# Shaping a nanobody against a YbaB/EbfC protein

An exposed strand beside a helix poses two chemical problems: its backbone needs precisely placed hydrogen bond partners, while the surrounding side chains mix greasy surfaces with charges. A nanobody faced such a site on a YbaB/EbfC DNA-binding family protein from Actinocatenispora. All structures and binding effects here were computed rather than measured.

Target sequence: MPATTDHERAAGAPPREIDETWIEEAVTHYRQLERRRAELADRVAHADVTIRSGDGLVEIVVGADGAFHDVRIADAALRTLTARDLSRTVLGACQQARTAADWARQKLAEQEFGTEPFGPRG

Starting nanobody: QVQLVESGGGLVQAGGSLRLSCAASGSIFDIVPSGWYRQAPGKQRELVAAISSDGILIYADSVKGRFTISRDNAKNTVYLQMNSLKPGDTAVYYCNLLGEHGNNFEAYWGQGTQVTVSS

Folding the sequences together gives this model.
Amino acid sequence: MPATTDHERAAGAPPREIDETWIEEAVTHYRQLERRRAELADRVAHADVTIRSGDGLVEIVVGADGAFHDVRIADAALRTLTARDLSRTVLGACQQARTAADWARQKLAEQEFGTEPFGPRG
Amino acid sequence: QVQLVESGGGLVQAGGSLRLSCAASGSIFDIVPSGWYRQAPGKQRELVAAISSDGILIYADSVKGRFTISRDNAKNTVYLQMNSLKPGDTAVYYCNLLGEHGNNFEAYWGQGTQVTVSS
């Protein structure tokens, strides 16, 4: 590039081929990445994960972002479990919910970014 | 309802091998990431090995080279081959599946199988 264009680059008006078009392409690329990140965040915020205890008596609903939304205890649990067993079941389901939310978030991220560099996911 | 049954755990001497199985049965839906987790007493449940929906294999650093995860889709079964077992591998091992239903997910966990490695 000619040295006489340095003044234009410093003033924000670079040579047409490299400075202006290149800047516009870089800004467009950056904005596209930010839209994809925002889309992922929106999917994560609106995705629910349901976790059931092994006996099916307790369900927990969490968002893929980790927020707890609901705890559902079947009437049968109150008839068949002691308070200690029910508490243990609920605590176990809560611990699984954290892991399941992380898995769901990871799955959503794989859908958004997992095969982008080399083509379709398959 | 999906039901998960783990099997293959037990007592083994250090250096030995075990193969865990996790068979899924029940209602049909899309099965996505499958994995094995473990929980030792007083510790949080940790990932041991996983298969992503695209078939990518993920291992915890502590088990790389010794454990192998695989999946038989025709049998709805996930396996964990554990070789060169160490006392530090002692834990309850759980399999999990994450099913996808539209924009939502359901997580399924088994009841766990005990693996005890004696010195």

Numbering runs sequentially along each chain, not by an antibody scheme. Every change was made in the binder, starting from the best design so far, the working design.

## Round 1: I56V + E100Q

I56 in CDR2 had no steady partner, while E100 in CDR3 hydrogen bonded to target Q111. The variant was predicted to bind more strongly and became the working design.

Q100 kept that bond without the charge, and V56 still had no regular contact. The contacts did not explain the gain, and neither change was tested alone.

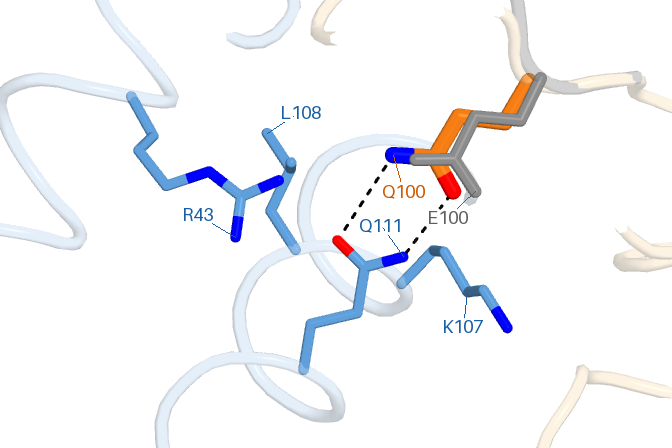
E100Q beside target R43, K107, L108 and Q111, with the old side chain gray, the new one orange and target residues blue. These views use one predicted model apiece and draw its polar contacts as dashes; a bond that most other predictions lack is treated as absent in the text.

## Round 2: S53Y + N104Q

S53 in CDR2 grazed target K107 and E110, and N104 in CDR3 hydrogen bonded to the backbone of target D48. According to the model, the pair likely diminished binding, so it was dropped.

Y53 rested against K107 and E110, but Q104 lost the backbone bond, and binder N103 lost its own to target R43 and H46. Those losses may have outweighed the added packing.

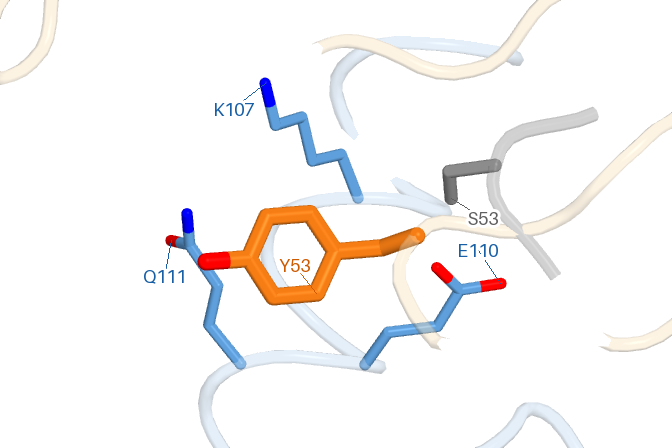
S53Y with target K107, E110 and Q111.

## Round 3: P33Q + F105W

P33 in CDR1 lay against target W103. F105 in CDR3 nestled among target V49, A104, K107 and L108, pairing its backbone with target D48 and T50. Relative to the working design, these changes seemed to strongly disfavor the modelled complex and were discarded.

No reliable binding arrangement emerged. Tryptophan may have been too bulky, though losing proline could also have mattered.

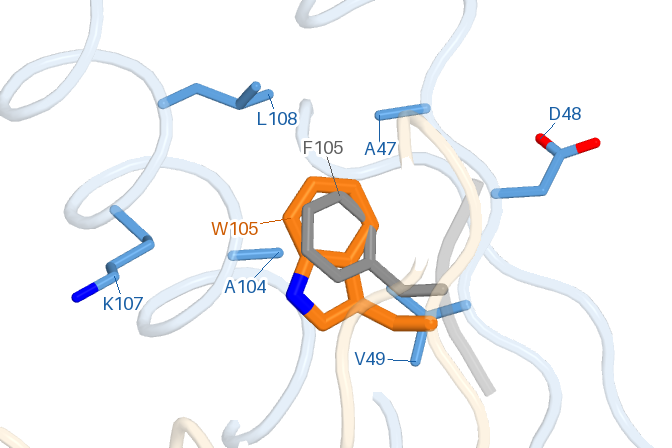
F105W among target A47, D48, V49, A104, K107 and L108.

## Round 4: S53D + E106N

S53 lightly touched target K107 and E110, while E106 in CDR3 formed a salt bridge with target R52. The changes probably left predicted binding about as tight, and the working design stayed.

D53 sat near the like charge of E110, and N106 gave up the bridge, only brushing target T50. Both looked costly, but water may have screened these charges.

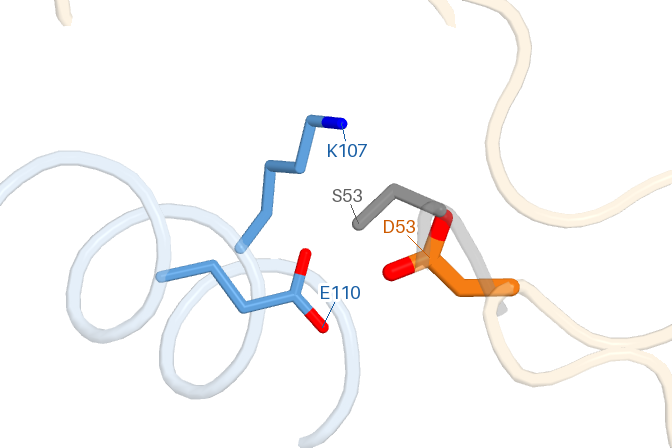
S53D near target K107 and E110.

## Round 5: L98V

L98 in CDR3 pressed against W103 and A104 on a target helix. L98V was expected to weaken the complex and was not kept.

Valine reached only W103, and binder N103 lost its bonds to the target backbone. Leucine's extra length probably helped seat the loop.

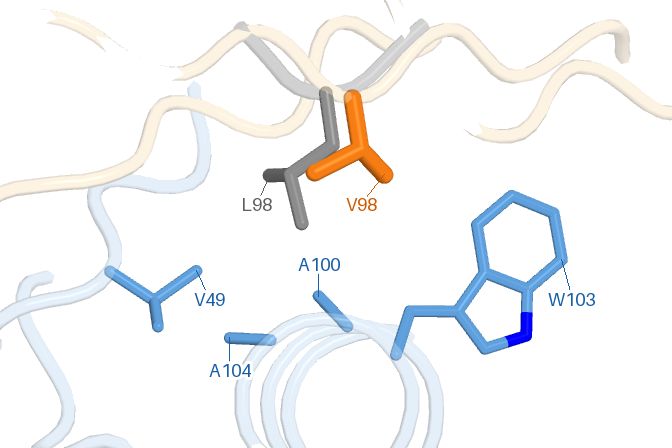
L98V with target V49, A100, W103 and A104.

## Round 6: N103Y

N103 in CDR3 hydrogen bonded to the backbones of target R43 and H46 and to the R43 side chain, while touching target A47. The N103Y variant was predicted to bind more weakly and was set aside.

Tyrosine leaned on R43 without those bonds. A ring apparently could not replace a compact amide at this helix end.

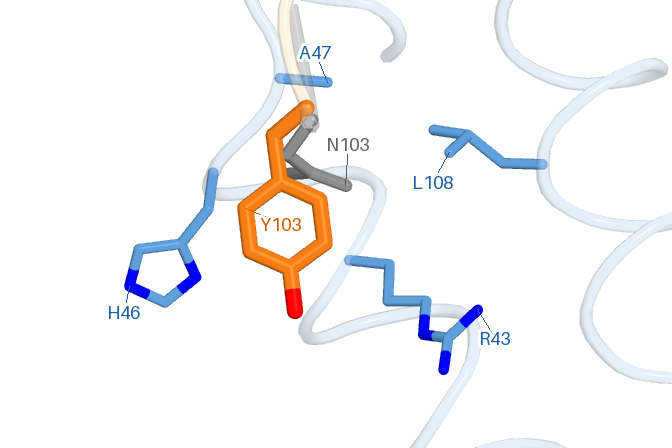
N103Y with target R43, H46, A47 and L108.

## Round 7: N104R

N104 hydrogen bonded to the backbone of target D48. In the model, N104R likely diminished binding, so asparagine stayed.

Arginine only skimmed D48. As in round 2, binder N103 traded its backbone bonds with target R43 and H46 for one with D48. Both longer replacements thus seemed to rearrange the loop's bonding.

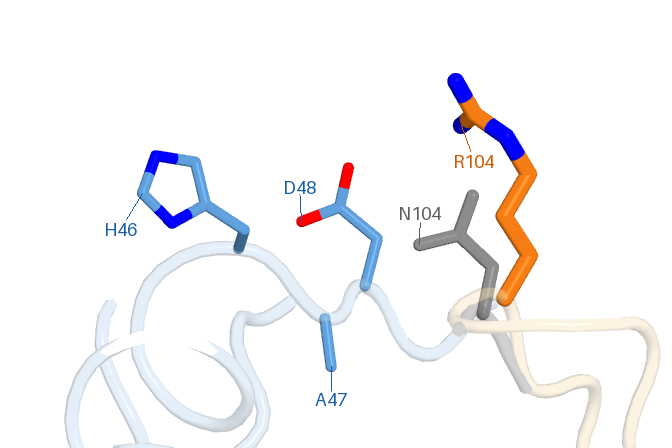
N104R beside target H46, A47 and D48.

## Round 8: N103R

N103 held target R43 and H46 through hydrogen bonds and lay against A47. N103R seemed to disfavor the computed complex and was dropped.

Arginine settled against H46 and the binder shifted: its Y37 met target W103, while its A107 left target I51. As with tyrosine, the missing hydrogen bonds were a plausible cause.

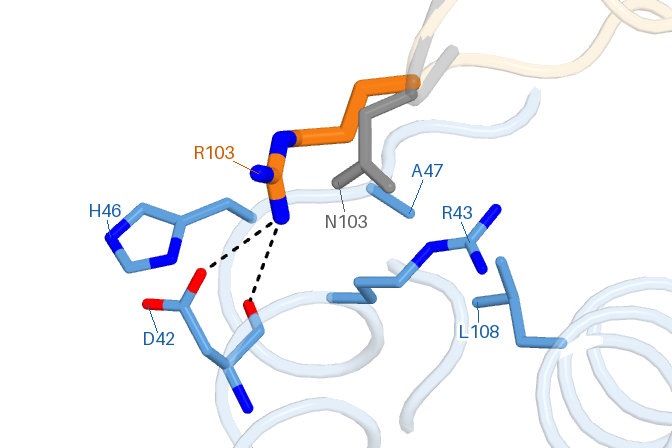
N103R with target D42, R43, H46, A47 and L108.

## Round 9: D54S + A107T

D54 in CDR2 had no lasting contact. A107 in CDR3 paired backbones with target T50 and touched I51. Together the changes probably tightened modelled binding, and both were carried forward.

T107 kept those contacts and added hydrogen bonding to target R52, including its backbone, while S54 grazed target Q106. A longer grip on the strand may have helped, as might removing a negative charge near target E110.

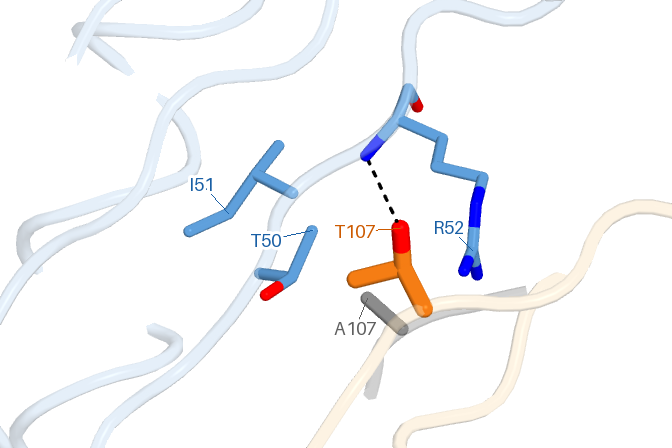
A107T along target T50, I51 and R52.

## Round 10: S34M

S34 in CDR1 made only glancing contact with target W103. S34M was expected to strengthen the complex and joined the working design.

Methionine had no steady target partner, yet binder V32, V56 and I58 closed onto W103. Binder A50 left that ring, and S53 lost a hydrogen bond to target E110. The benefit was presumably indirect, through a reshaped hydrophobic surface.

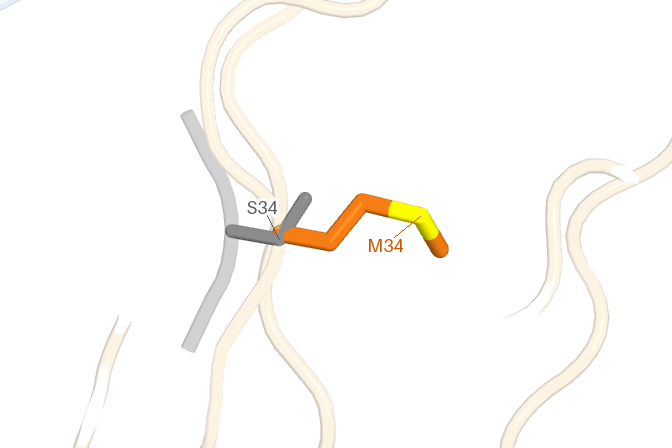
S34M, with no target residue near enough to draw.

## Round 11: V56I + T107P

V56 now touched target W103, while T107 hydrogen bonded to the backbones of target T50 and R52 and contacted I51. The variant was predicted to bind far more weakly and was rejected.

P107 retained only the I51 contact, and I56 left W103, barely reaching target Q106. Proline lacks a backbone NH, so broken strand pairing was a likely contributor.

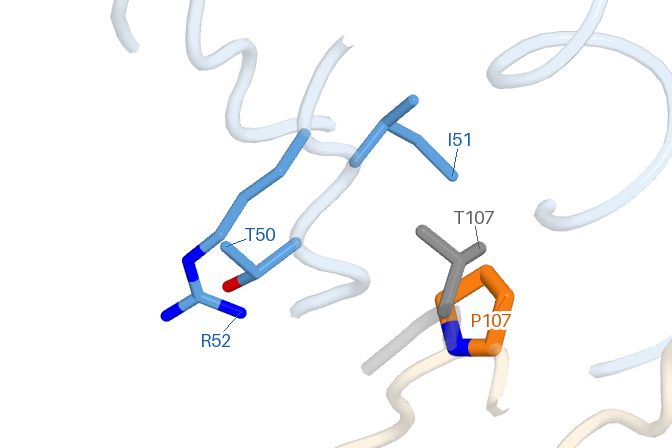
T107P along target T50, I51 and R52.

## Round 12: T107L

Here T107, with its contacts to target T50, I51 and R52, changed alone. The model suggested that T107L diminished binding, so threonine remained.

Leucine preserved the T50 pairing and I51 contact but lost the R52 bond, and binder V32, Y37 and V56 lost packing. Threonine's hydroxyl, absent from alanine, proline and leucine, probably mattered.

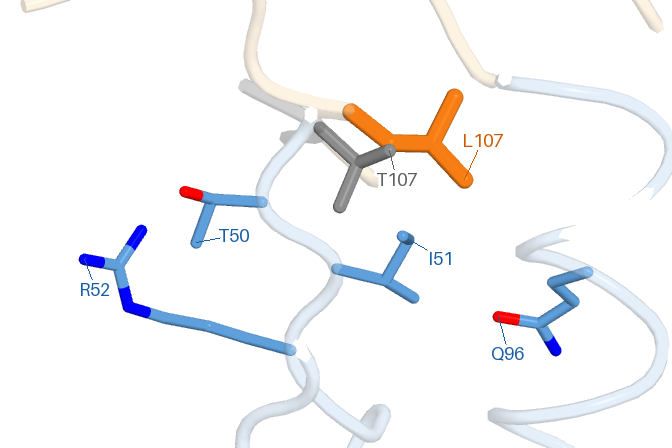
T107L with target T50, I51, R52 and Q96.

## Round 13: F105W + T107Y

F105 sat between target V49 and the helix bearing A104, K107 and L108, while T107 followed the target strand from T50 to R52. The pair seemed to strongly disfavor complex formation in the prediction and was discarded.

The binder could not be placed with confidence. Two enlarged side chains may have crowded the strand.

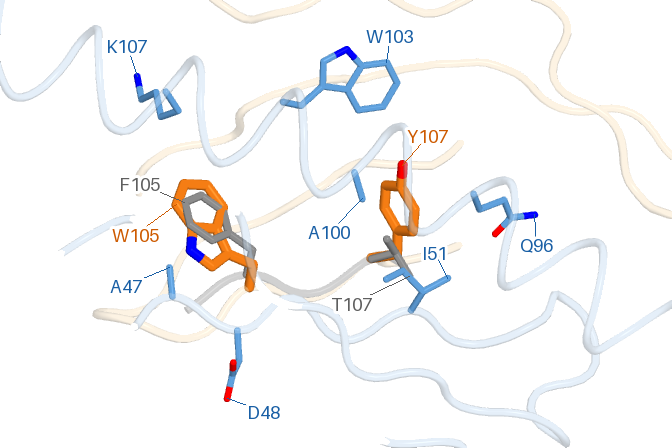
F105W + T107Y with target A47, D48, I51, Q96, A100, W103 and K107.

## Round 14: V32F + F105L

V32 in CDR1 contacted target W103 and K107, and F105 occupied the hollow beside target V49. The changes left predicted binding far weaker, and neither was kept.

Again the binder's placement was uncertain. Leucine may have underfilled the hollow, or F32 may have crowded the helix.

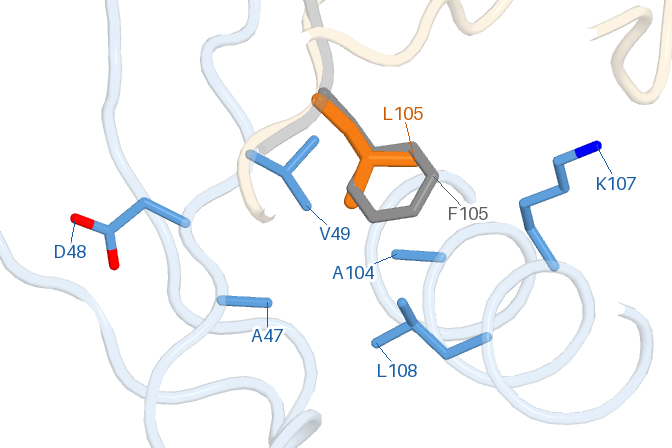
F105L among target A47, D48, V49, A104, K107 and L108.

## Round 15: N103S + Y108S

N103 hydrogen bonded to target R43 and touched A47, whereas Y108 in CDR3 had no consistent partner. The pair was expected to weaken the complex and was dropped.

S103 merely brushed target A47 and D48, S108 remained unengaged, and binder V32 left target W103. Serine was perhaps too short to replace asparagine, although Y108S could have contributed.

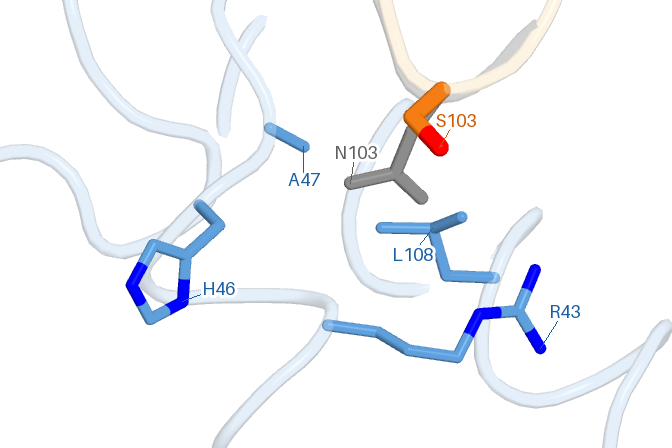
N103S with target R43, H46, A47 and L108.

## The final design: S34M + D54S + I56V + E100Q + A107T

The design from round 10 was the best overall, with a confidently modelled interface and far better predicted binding than the start.

Final sequence: QVQLVESGGGLVQAGGSLRLSCAASGSIFDIVPMGWYRQAPGKQRELVAAISSSGVLIYADSVKGRFTISRDNAKNTVYLQMNSLKPGDTAVYYCNLLGQHGNNFETYWGQGTQVTVSS

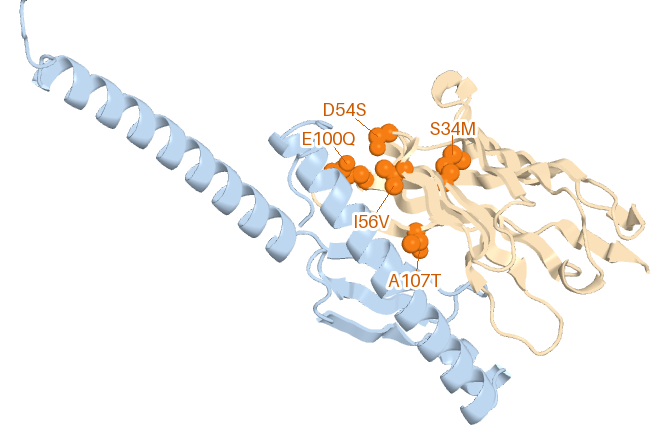
The final complex, with the target pale blue, the binder pale orange and changed side chains as orange spheres.

## What this target wants

The predictions favored a CDR3 laid along the target strand, pairing through the backbones of binder positions 105 and 107. Phenylalanine suited 105, though its replacements were never tested alone, and threonine suited 107. Compact asparagines at 103 and 104 supplied hydrogen bonds to the target backbone, and leucine at 98 fared better than valine.

Around target W103, the favored surface was hydrophobic: binder V32, P33, V56 and I58, apparently supported by M34. Binder S54 and Q100 offered neutral polar partners to target E110 and Q111, while the salt bridge from binder E106 looked less essential.

The predictions argued against long or bulky side chains at binder 103, 104 and 107 and, on the evidence of paired changes, against proline at 107 or resizing F105.